User: How does an antibody grip a helical surface where greasy side chains sit among lysines, arginines and acids? Oily contacts want water squeezed out, while each charge wants a partner or open water. The target is Coil containing protein, and the starting binder is an antibody Fv.
Target sequence: MAIKTLNKYRDSKGEEHLIAEMKTAKLTKAYQSNFAKLKTVKRAIKVKGYANPVQERRVKELDLVVKSLKAELVIRNPFDLDGILNHGI
Starting design, heavy then light chain: VH: EVQLVESGGGLVQPGGSLKLSCAASGFSGTIIFYHWVRQASGKGLEWVGRIMSKASDYATAYAASMRGRLTISRDDSKNTAFLQMNSLKSDDTAMYYCVIQVRLETDQWGQGTLVTVSS VL: DIVMTQSPLSLSVTPGEPASISCRSSQSLYFFNDYTMLEWYLQKPGQSPQPLIYLASNRASGVPDRFSGSGSGTDFTLKIIRVEAEDAGTYYCMQGFGAPRTFGQGTRLEIK

Folding the sequences together gives this model.
């Protein structure tokens, strides 16, 4: 895969984690949280009708984080081991 | 440069056992999966099983036809995976490939190690 | 298990001409709304398989742009715009959607 992604994820407490080493449950929660944040910012932009530079930067940053976490979850999804991705995303 | 070296193949009698090894080097990052794939002479590719990383509690999965006869394990301190095969049958004769998946990179395949099951 | 069916199983192509290989899965390979869990491999004579295409349409590193993958859901196609002698070998599709991961039966490409 040639998609640019992050190797590290910074959580809400400021701690850095290697994405490849994060437990799947924590990774899933991190994905869900950041996806919700991205949707919230995009909704605010849509209501306003334009994005200011801060919002543009925020969307790009969140999009990269979300894509990075999602790519790792996709790699890890053997259906026989983790039903969370089949039911909750 | 990523290199995968399989070893442990050879000639074994039906009902016997073999343990294959896959030593990985030259990669950057965490190996998410070690997969084992086999290919009988002149035939197609058949997935045998895989083991995930520590982040997934080293979860294993096996092809149904092989379940109960195989154990896949890994030793991350040596970047090595193992395939223990028991109760071998003549139709297990094949080239056995190790395949690694590192986060978001294309799979890397080894050269294979030949297992021959014959009386 | 997800069955992967390739066609044709063999084809012979004159250098410089196009080639097209089809792969069909017994169920959808869409995952996570936008990932299509299909890969293409080439096994040249005497070699281990090498990746060509991942996620249905992305070329693996070092793969020439004459190779392209397309399709969605259950129907997938690998195309080679202008076949070269080095493209000879057996092409396999593989689904990464579920365990066991399964391969098509292979398509042998010969260069005339």
């Amino acid at each position: 895969m040639a998609i640019k992604t992050l190797n590290k994820y910074r959580d809400s407490k400021g701690e850095e984690h290697l994405i490849a080493e994060m437990k799947t449950a924590k990774l899933t929660k991190a994905y869900q949280s950041n996806f919700a944040k991205l949707k919230t910012v995009k909704r605010a932009i849509k209501v306003k009708g334009y994005a200011n530079p801060v919002q543009e930067r925020r969307v790009k940053e969140l999009d990269l984080v979300v894509k990075s976490l999602k790519a790792e979850l996709v790699i890890r999804n053997p259906f026989d081991l983790d039903g969370i991705l089949n039911h909750g995303i | 440069e990523v290199q995968l070296v399989e070893s442990g193949g050879g000639l074994v009698q039906p009902g016997g056992s073999l343990k294959l090894s896959c030593a990985a080097s030259g990669f950057s990052g965490t190996i998410i999966f070690y997969h084992w794939v086999r290919q009988a002479s002149g035939k197609g590719l058949e997935w045998v099983g895989r083991i995930m990383s520590k982040a997934s509690d080293y979860a294993t999965a096996y092809a149904a036809s092989m379940r109960g006869r195989l154990t896949i394990s890994r030793d991350d301190s040596k970047n090595t995976a193992f395939l223990q095969m028991n109760s071998l049958k003549s139709d297990d004769t094949a080239m056995y490939y190790c395949v690694i998946q590192v986060r978001l990179e294309t799979d890397q395949w080894g050269q294979g190690t030949l297992v021959t099951v014959s009386s | 298990d997800i069955v992967m069916t390739q066609s044709p199983l063999s084809l012979s192509v004159t250098p410089g001409e196009p080639a097209s290989i089809s792969c069909r899965s017994s169920q959808s390979l869409y995952f996570f709304n936008d990932y299509t869990m299909l890969e293409w491999y080439l096994q040249k004579p005497g070699q281990s398989p090498q990746p060509l295409i991942y996620l249905a349409s992305n070329r693996a590193s070092g793969v020439p742009d004459r190779f392209s993958g397309s399709g969605s859901g259950t129907d997938f196609t690998l195309k080679i715009i202008r076949v070269e002698a080095e493209d000879a070998g057996t092409y396999y599709c593989m689904q990464g959607f579920g365990a066991p991961r399964t391969f098509g039966q292979g398509t042998r490409l010969e260069i005339k």

Advisor: That is the puzzle here. The target offers Val74, Ile75 and Leu81 as greasy footholds, with Lys70, Glu72 and Arg76 close by. Structures and outcomes alike are computed, not measured: each verdict on binding rests on a model's score for the interface, so real binding is unknown. H: and L: mark the binder's heavy and light chains, numbered straight along each sequence; residues without a prefix are the target's. The starting design is the first working design.

User: Take H:I32Y, in CDR-H1. Does it improve complementarity at the interface with the target?

Advisor: Yes, predicted binding improves, and the change is carried forward. H:Ile32 packs against Ala20 and Ile75. H:Tyr32 keeps Ile75, adds Arg76 and Glu72, and hydrogen-bonds to Glu72. A likely reason is that tyrosine pairs a greasy ring with a polar hydroxyl, which suits this mixed patch.

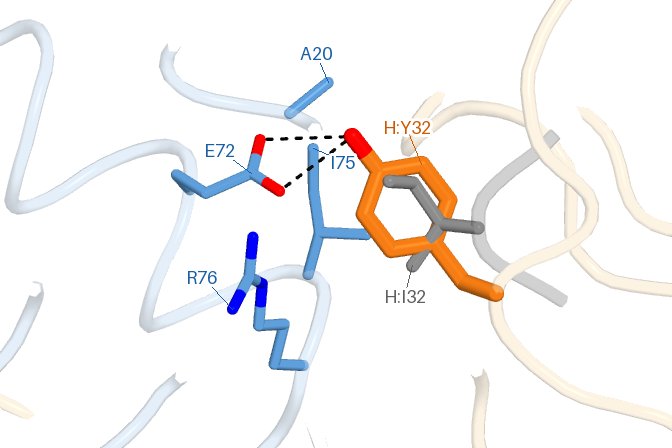
H:I32Y, with the old side chain in gray, the new one in orange and target residues Ala20, Glu72, Ile75 and Arg76 in blue. Each close-up shows one of several predicted models, with close polar atoms joined by dashes; only those that persist from model to model count as bonds in the text.

User: Now H:R103F + L:F31L, in CDR-H3 and CDR-L1. If adopted, would the pair be worth keeping for binding purposes?

Advisor: Not especially; predicted binding barely changes, and the working design stays put. H:Arg103 only grazes Met1, while H:Phe103 lightly meets Thr5, Ala71 and Ile75. L:Phe31 packs on Val74, Pro78 and Phe79; the smaller L:Leu31 just brushes Val74 and Asn77. The pose also shifts, and H:Arg50 loses its salt bridge with Asp80. Perhaps the gains and losses offset each other.

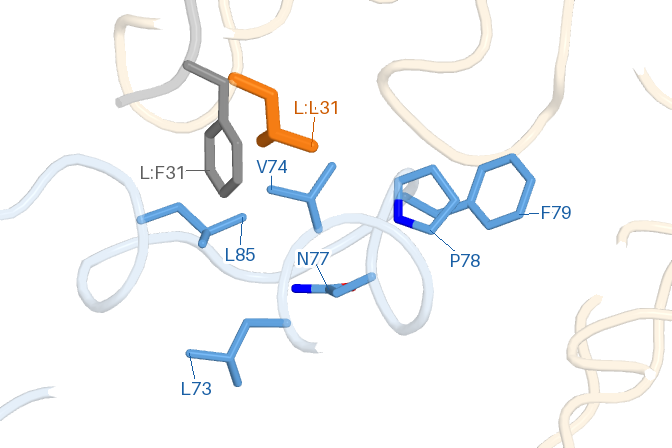
L:F31L beside target residues Leu73, Val74, Asn77, Pro78, Phe79 and Leu85.

User: How does the H:L104F + L:D34W variant, changed in CDR-H3 and CDR-L1, stack up against the working design?

Advisor: Far behind it, by prediction, so neither change is kept. H:Leu104 packs on Val74 and Ile75, and L:Asp34 forms a salt bridge with Lys70. The model finds no trustworthy placement for the variant, leaving no new contacts to read. Tryptophan cannot replace aspartate's negative charge, which may contribute, but the two changes can't be separated.

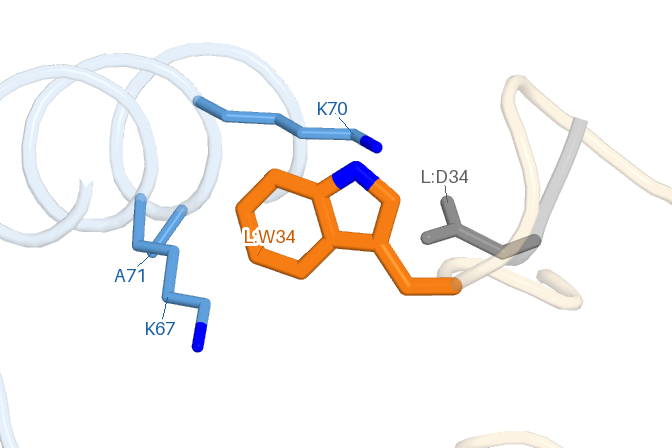
L:D34W laid onto the earlier design's pose, near target residues Lys67, Lys70 and Ala71.

User: What's the verdict on H:F33W + H:Q101V, in CDR-H1 and CDR-H3?

Advisor: Neutral. Predicted binding is unchanged, and the working design stands. H:Phe33 packs on Arg76; H:Trp33 does too, adds Asn77, and its side chain hydrogen-bonds to the backbone of Ile75 and Arg76. H:101 brushes Ile75 either way. Meanwhile H:Arg50 and H:Met52 lose contact with Asp80, and H:Met52 also leaves Leu81, which may cancel the tryptophan's gains.

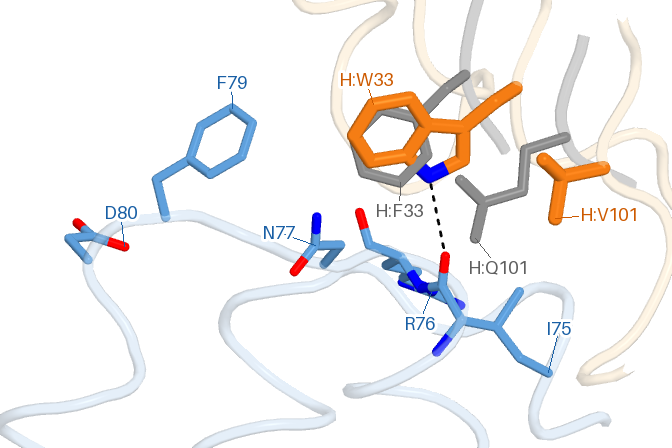
H:F33W and H:Q101V near target residues Ile75, Arg76, Asn77, Phe79 and Asp80.

User: True or false: with H:S56K + H:L104M, in CDR-H2 and CDR-H3, the binder no longer binds the target as well as the working design.

Advisor: True; it is predicted to bind far less well, and both changes are dropped. H:Ser56 hydrogen-bonds to Thr24, and H:Leu104 packs on Val74 and Ile75. The variant's pose is too uncertain to show what replaces them. Lysine does bring a positive charge near Arg76, a plausible source of repulsion, though H:L104M could equally be to blame.

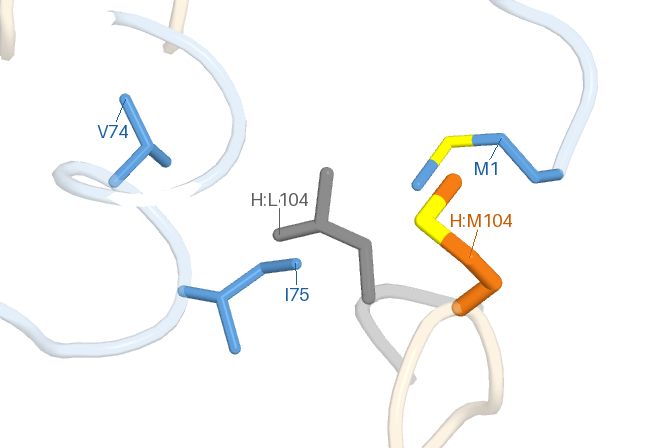
H:L104M laid onto the earlier design's pose, near target residues Met1, Val74 and Ile75.

User: H:L104W + L:Y35L alters CDR-H3 and CDR-L1. Does it improve complementarity at the interface with the target?

Advisor: No, predicted binding worsens by a wide margin, and the working design is kept. H:Leu104 still starts from Val74 and Ile75, while L:Tyr35 packs on Ile3, Lys70 and Val74. Again the model offers no reliable pose. Tryptophan may be too bulky for leucine's place, and leucine gives up tyrosine's ring, but the shares of blame stay unknown.

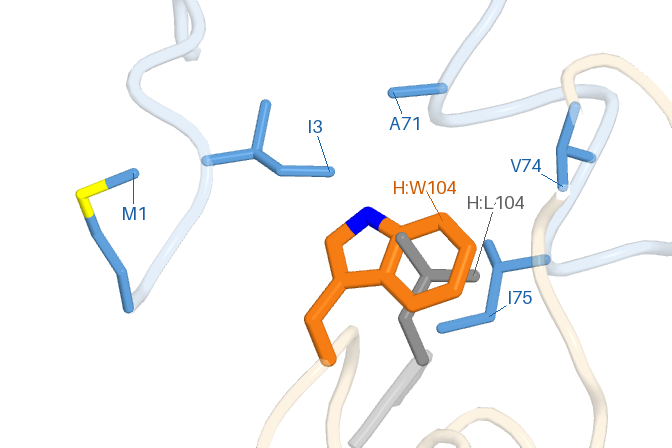
H:L104W near target residues Met1, Ile3, Ala71, Val74 and Ile75.

User: If L:Y35F were adopted alone, in CDR-L1, would it be worth keeping for binding purposes?

Advisor: Not especially; predicted binding is about level, so tyrosine stays for now. L:Phe35 still packs on Lys70 and Val74 but lets go of Ile3. Nearby, L:Phe32 gains Leu85 as L:Phe31 loses Phe79. The ring survives and only the hydroxyl goes, which probably explains the small effect.

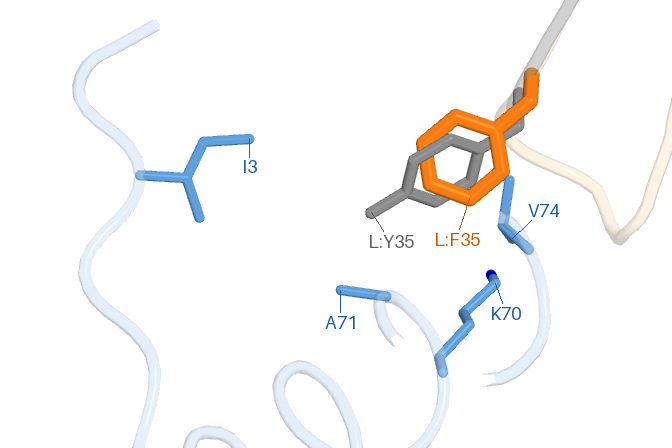
L:Y35F near target residues Ile3, Lys70, Ala71 and Val74.

User: How does the H:I31T + H:M52L variant, with changes in CDR-H1 and CDR-H2, stack up against the working design?

Advisor: Ahead of it, by prediction, and both changes are carried forward. H:Ile31 has no steady contact, whereas H:Thr31 packs on Ala20 and Glu21. H:Met52 leaves Asp80 and Leu81, and H:Leu52 lightly touches Arg76. The pose shifts: H:Phe33 gains Ile75 and H:Arg103 gains a salt bridge with Glu72, while H:Tyr32 loses its own contacts with those two residues. Threonine's polarity may suit the spot beside Glu21, but neither change can claim the gain alone.

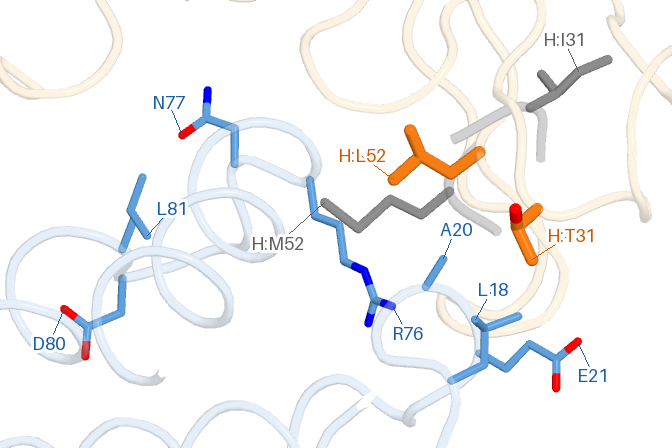
H:M52L and H:I31T near target residues Leu18, Ala20, Glu21, Arg76, Asn77, Asp80 and Leu81.

User: What's the verdict on H:F33T + L:F31L, in CDR-H1 and CDR-L1?

Advisor: Unfavourable, with weaker predicted binding; the working design is unchanged. H:Phe33 packs on Ile75 and Arg76, but H:Thr33 only grazes Ile75. L:Phe31 packs on Asp82, and L:Leu31 reaches nothing steadily. H:Arg103 also loses its packing on Ile75. Less greasy surface is the likely cost, shared in unknown proportion.

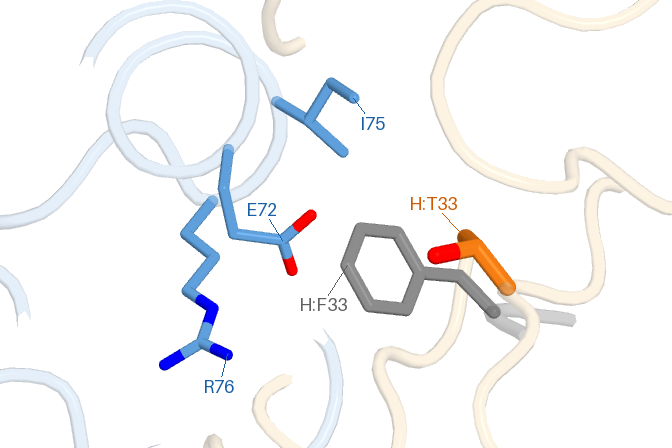
H:F33T near target residues Glu72, Ile75 and Arg76.

User: True or false: with H:F33S + L:F97Y, in CDR-H1 and CDR-L3, the binder no longer binds the target as well as the working design.

Advisor: True; the predicted loss is large, and neither change is kept. H:Ser33 gives up phenylalanine's contacts with Ile75 and Arg76 and finds no steady replacement. L:Phe97 merely brushes Asn77, while L:Tyr97 hydrogen-bonds to Asp82. That new bond doesn't rescue the variant. Serine is small and polar, a probable handicap beside Ile75, though the tyrosine's share is unresolved.

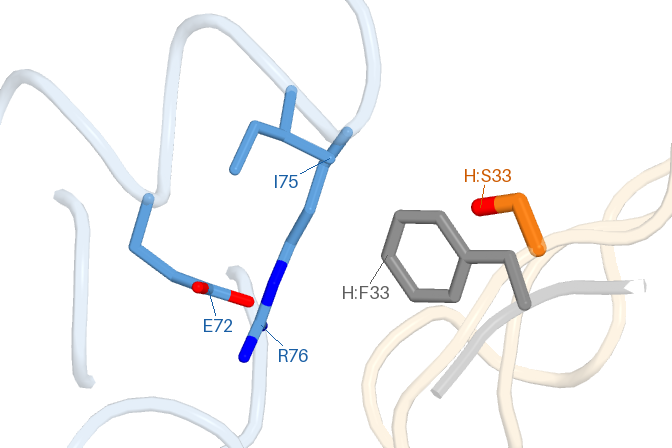
H:F33S near target residues Glu72, Ile75 and Arg76.

User: L:F97L is a single change in CDR-L3. Does it improve complementarity at the interface with the target?

Advisor: No, predicted binding worsens, so phenylalanine remains. L:Phe97 touches Asn77 lightly, and L:Leu97 makes no steady contact. The loss of an aromatic ring's reach may matter, though so faint a contact doesn't fully explain the drop.

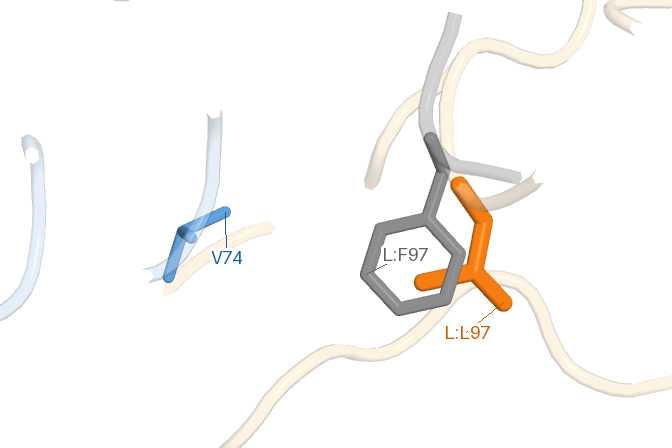
L:F97L near target residue Val74.

User: If H:A55W + H:S56V were adopted, both in CDR-H2, would the pair be worth keeping for binding purposes?

Advisor: No, predicted binding declines with it, and the working design holds. H:Trp55 still packs on Glu21, and its backbone hydrogen-bonds to Lys23. H:Ser56 brushes Thr24 and Arg76; H:Val56 packs on Arg76. But the pose shifts, costing H:Leu104 its contact with Ala71 and L:Phe32 its contacts with Leu81 and Leu85. Tryptophan's bulk may force that shift, though the pair leaves this unproven.

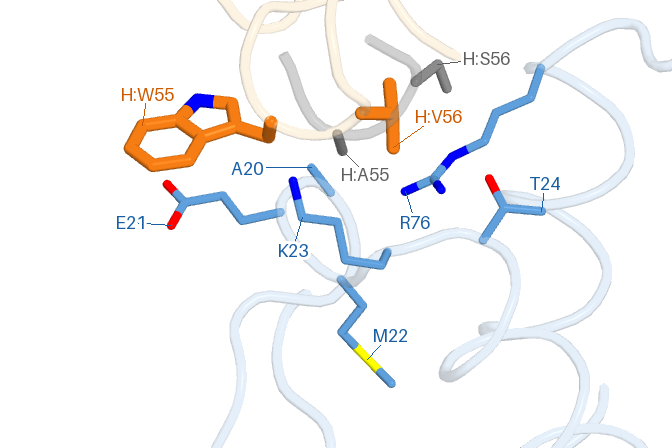
H:A55W and H:S56V near target residues Ala20, Glu21, Met22, Lys23, Thr24 and Arg76.

User: How does the H:L52R + L:F32L variant, altered in CDR-H2 and CDR-L1, stack up against the working design?

Advisor: Far behind it, by prediction; both changes are rejected. H:Leu52 lightly touches Arg76, and L:Phe32 packs on Val74, Leu81 and Leu85. No dependable pose emerges for the variant. Arginine facing Arg76 would set like charges together, a likely problem, but losing the phenylalanine ring could hurt too.

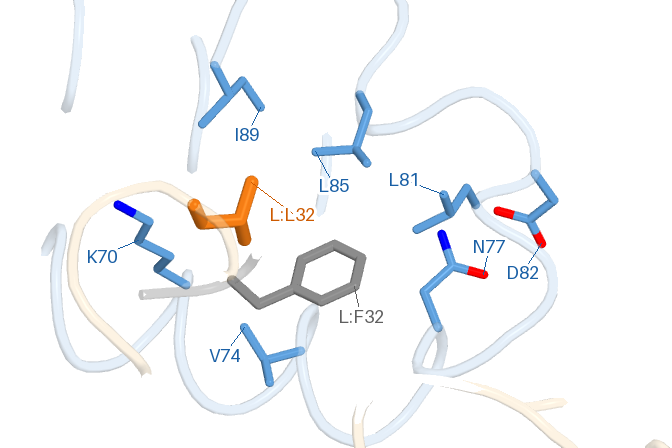
L:F32L near target residues Lys70, Val74, Asn77, Leu81, Asp82, Leu85 and Ile89.

User: What's the verdict on L:R101F, in CDR-L3?

Advisor: Unfavourable, with weaker predicted binding, so arginine stays. Neither side chain steadily touches the target. Elsewhere, H:Arg103 gains a hydrogen bond to Thr5 and L:Met37 packs on Val74, while L:Phe32 loses Leu81. These mixed contacts don't explain the decline.

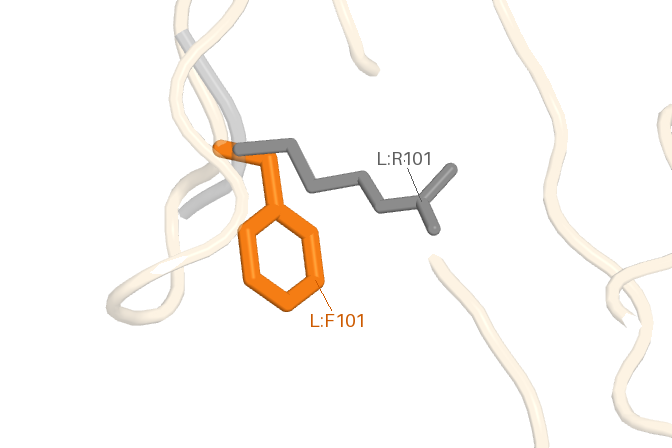
L:R101F, with no target residue close enough to be drawn.

User: True or false: with L:D34E + L:Y35F, both in CDR-L1, the binder no longer binds the target as well as the working design.

Advisor: False; it is predicted to bind better, and both changes are carried forward. L:Glu34 preserves L:Asp34's salt bridge with Lys70. L:Tyr35 packs on Ile3, Lys70 and Ala71 and hydrogen-bonds to the backbone of Lys67; L:Phe35 drops that bond but keeps the packing and adds Lys67. Keeping both the acid and the ring plausibly suits this patch. L:Y35F alone was level in an earlier working design, which doesn't settle who earns the credit here.

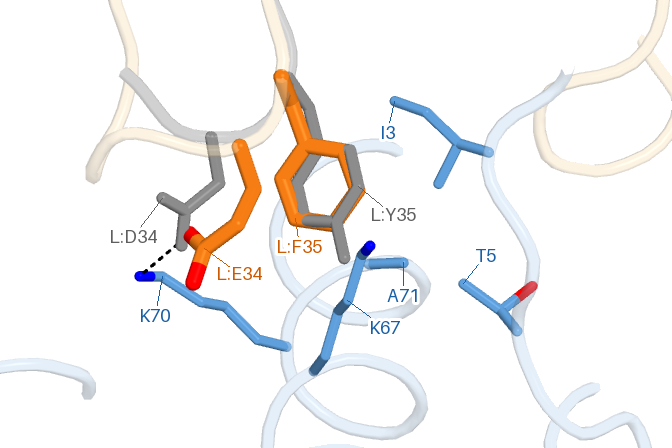
L:Y35F and L:D34E near target residues Ile3, Thr5, Lys67, Lys70 and Ala71.

User: L:Y54T sits in the light-chain framework. Does it improve complementarity at the interface with the target?

Advisor: No, predicted binding is essentially unchanged, and tyrosine is retained. L:Tyr54 barely reaches Ala2, and L:Thr54 has no steady contact. The model also loses the L:Glu34 salt bridge with Lys70 and a hydrogen bond from L:Asn58 to Ala2's backbone. The contacts don't explain why those losses cost so little.

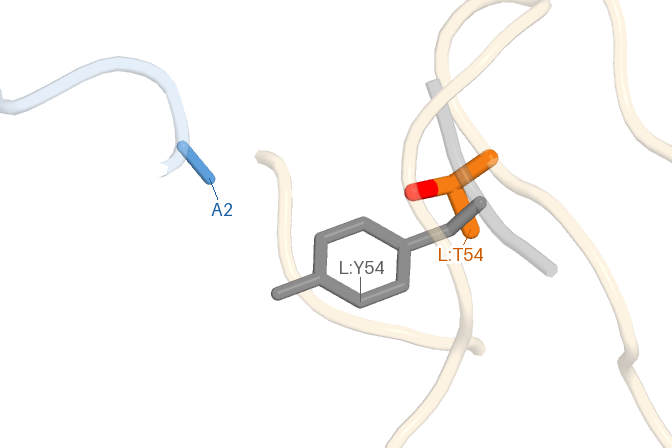
L:Y54T near target residue Ala2.

User: If H:S56A + L:F31V were adopted, in CDR-H2 and CDR-L1, would the pair be worth keeping for binding purposes?

Advisor: Yes, predicted binding improves with it, and both changes join the working design. H:Ser56 brushes Thr24 and Arg76, while H:Ala56 packs on Arg76. L:Phe31 has no steady contact; L:Val31 lightly touches Val74. H:Ala55 gains a backbone-to-backbone hydrogen bond with Thr24, H:Leu104 packs on Ile75, and L:Phe32 on Leu81. Smaller side chains may allow a closer fit, but the credit remains shared.

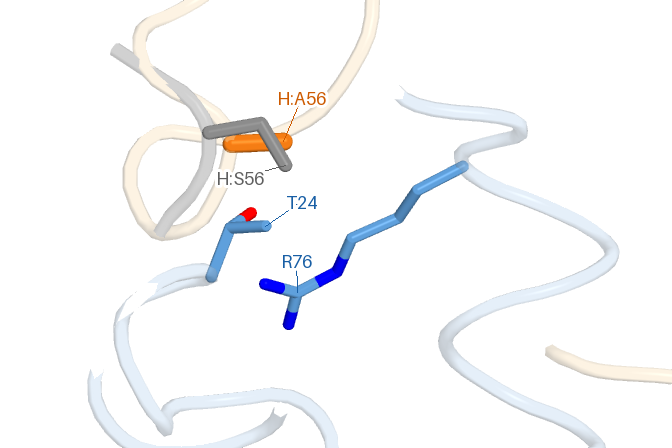
H:S56A near target residues Thr24 and Arg76.

User: Which design is the overall best, and what does it carry?

Advisor: It is this last working design, predicted to bind far better than the start. It carries H:I31T, H:I32Y, H:M52L, H:S56A, L:F31V, L:D34E and L:Y35F.
Final design, heavy then light chain: VH: EVQLVESGGGLVQPGGSLKLSCAASGFSGTTYFYHWVRQASGKGLEWVGRILSKAADYATAYAASMRGRLTISRDDSKNTAFLQMNSLKSDDTAMYYCVIQVRLETDQWGQGTLVTVSS VL: DIVMTQSPLSLSVTPGEPASISCRSSQSLYVFNEFTMLEWYLQKPGQSPQPLIYLASNRASGVPDRFSGSGSGTDFTLKIIRVEAEDAGTYYCMQGFGAPRTFGQGTRLEIK

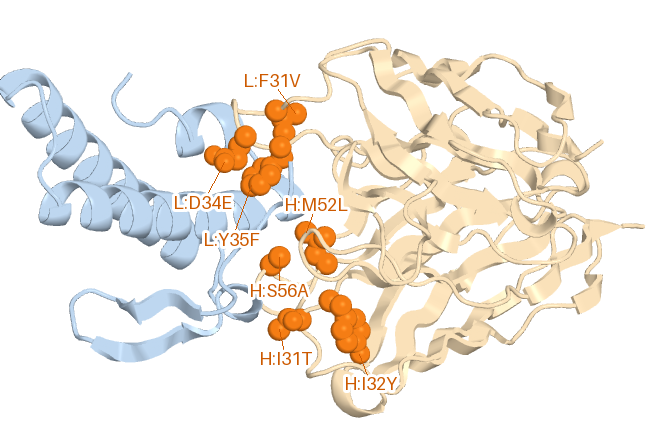
The whole final complex, with the target in pale blue, the binder in pale orange and side chains that differ from the start as orange spheres.

User: So what does this target want from a binder?

Advisor: The predictions favor a greasy core with well-placed charges around it. H:Leu104 packs on Ala71 and Ile75; phenylalanine, methionine and tryptophan there all coincide with large losses, though always alongside another change. At H:33, an aromatic ring beside Ile75 looks preferable to threonine or serine, again from paired changes. On the light chain, aromatics suit positions 32, 35 and 97; only at 97 does a lone change show leucine to be worse.

For charge, keep an acid at L:34 facing Lys70, H:Asp57 facing Lys23 and H:Arg103 facing Glu72. Near Arg76, the predictions favor leucine at H:52 and small alanine at H:56, and advise against adding positive charge at either. Leave H:55 small too, since tryptophan comes with a decline. H:Tyr32 helps when introduced, yet is not among the final design's main contacts, so its lasting role is unclear. And leave L:Arg101 alone: even a residue that doesn't touch the target can matter to the prediction.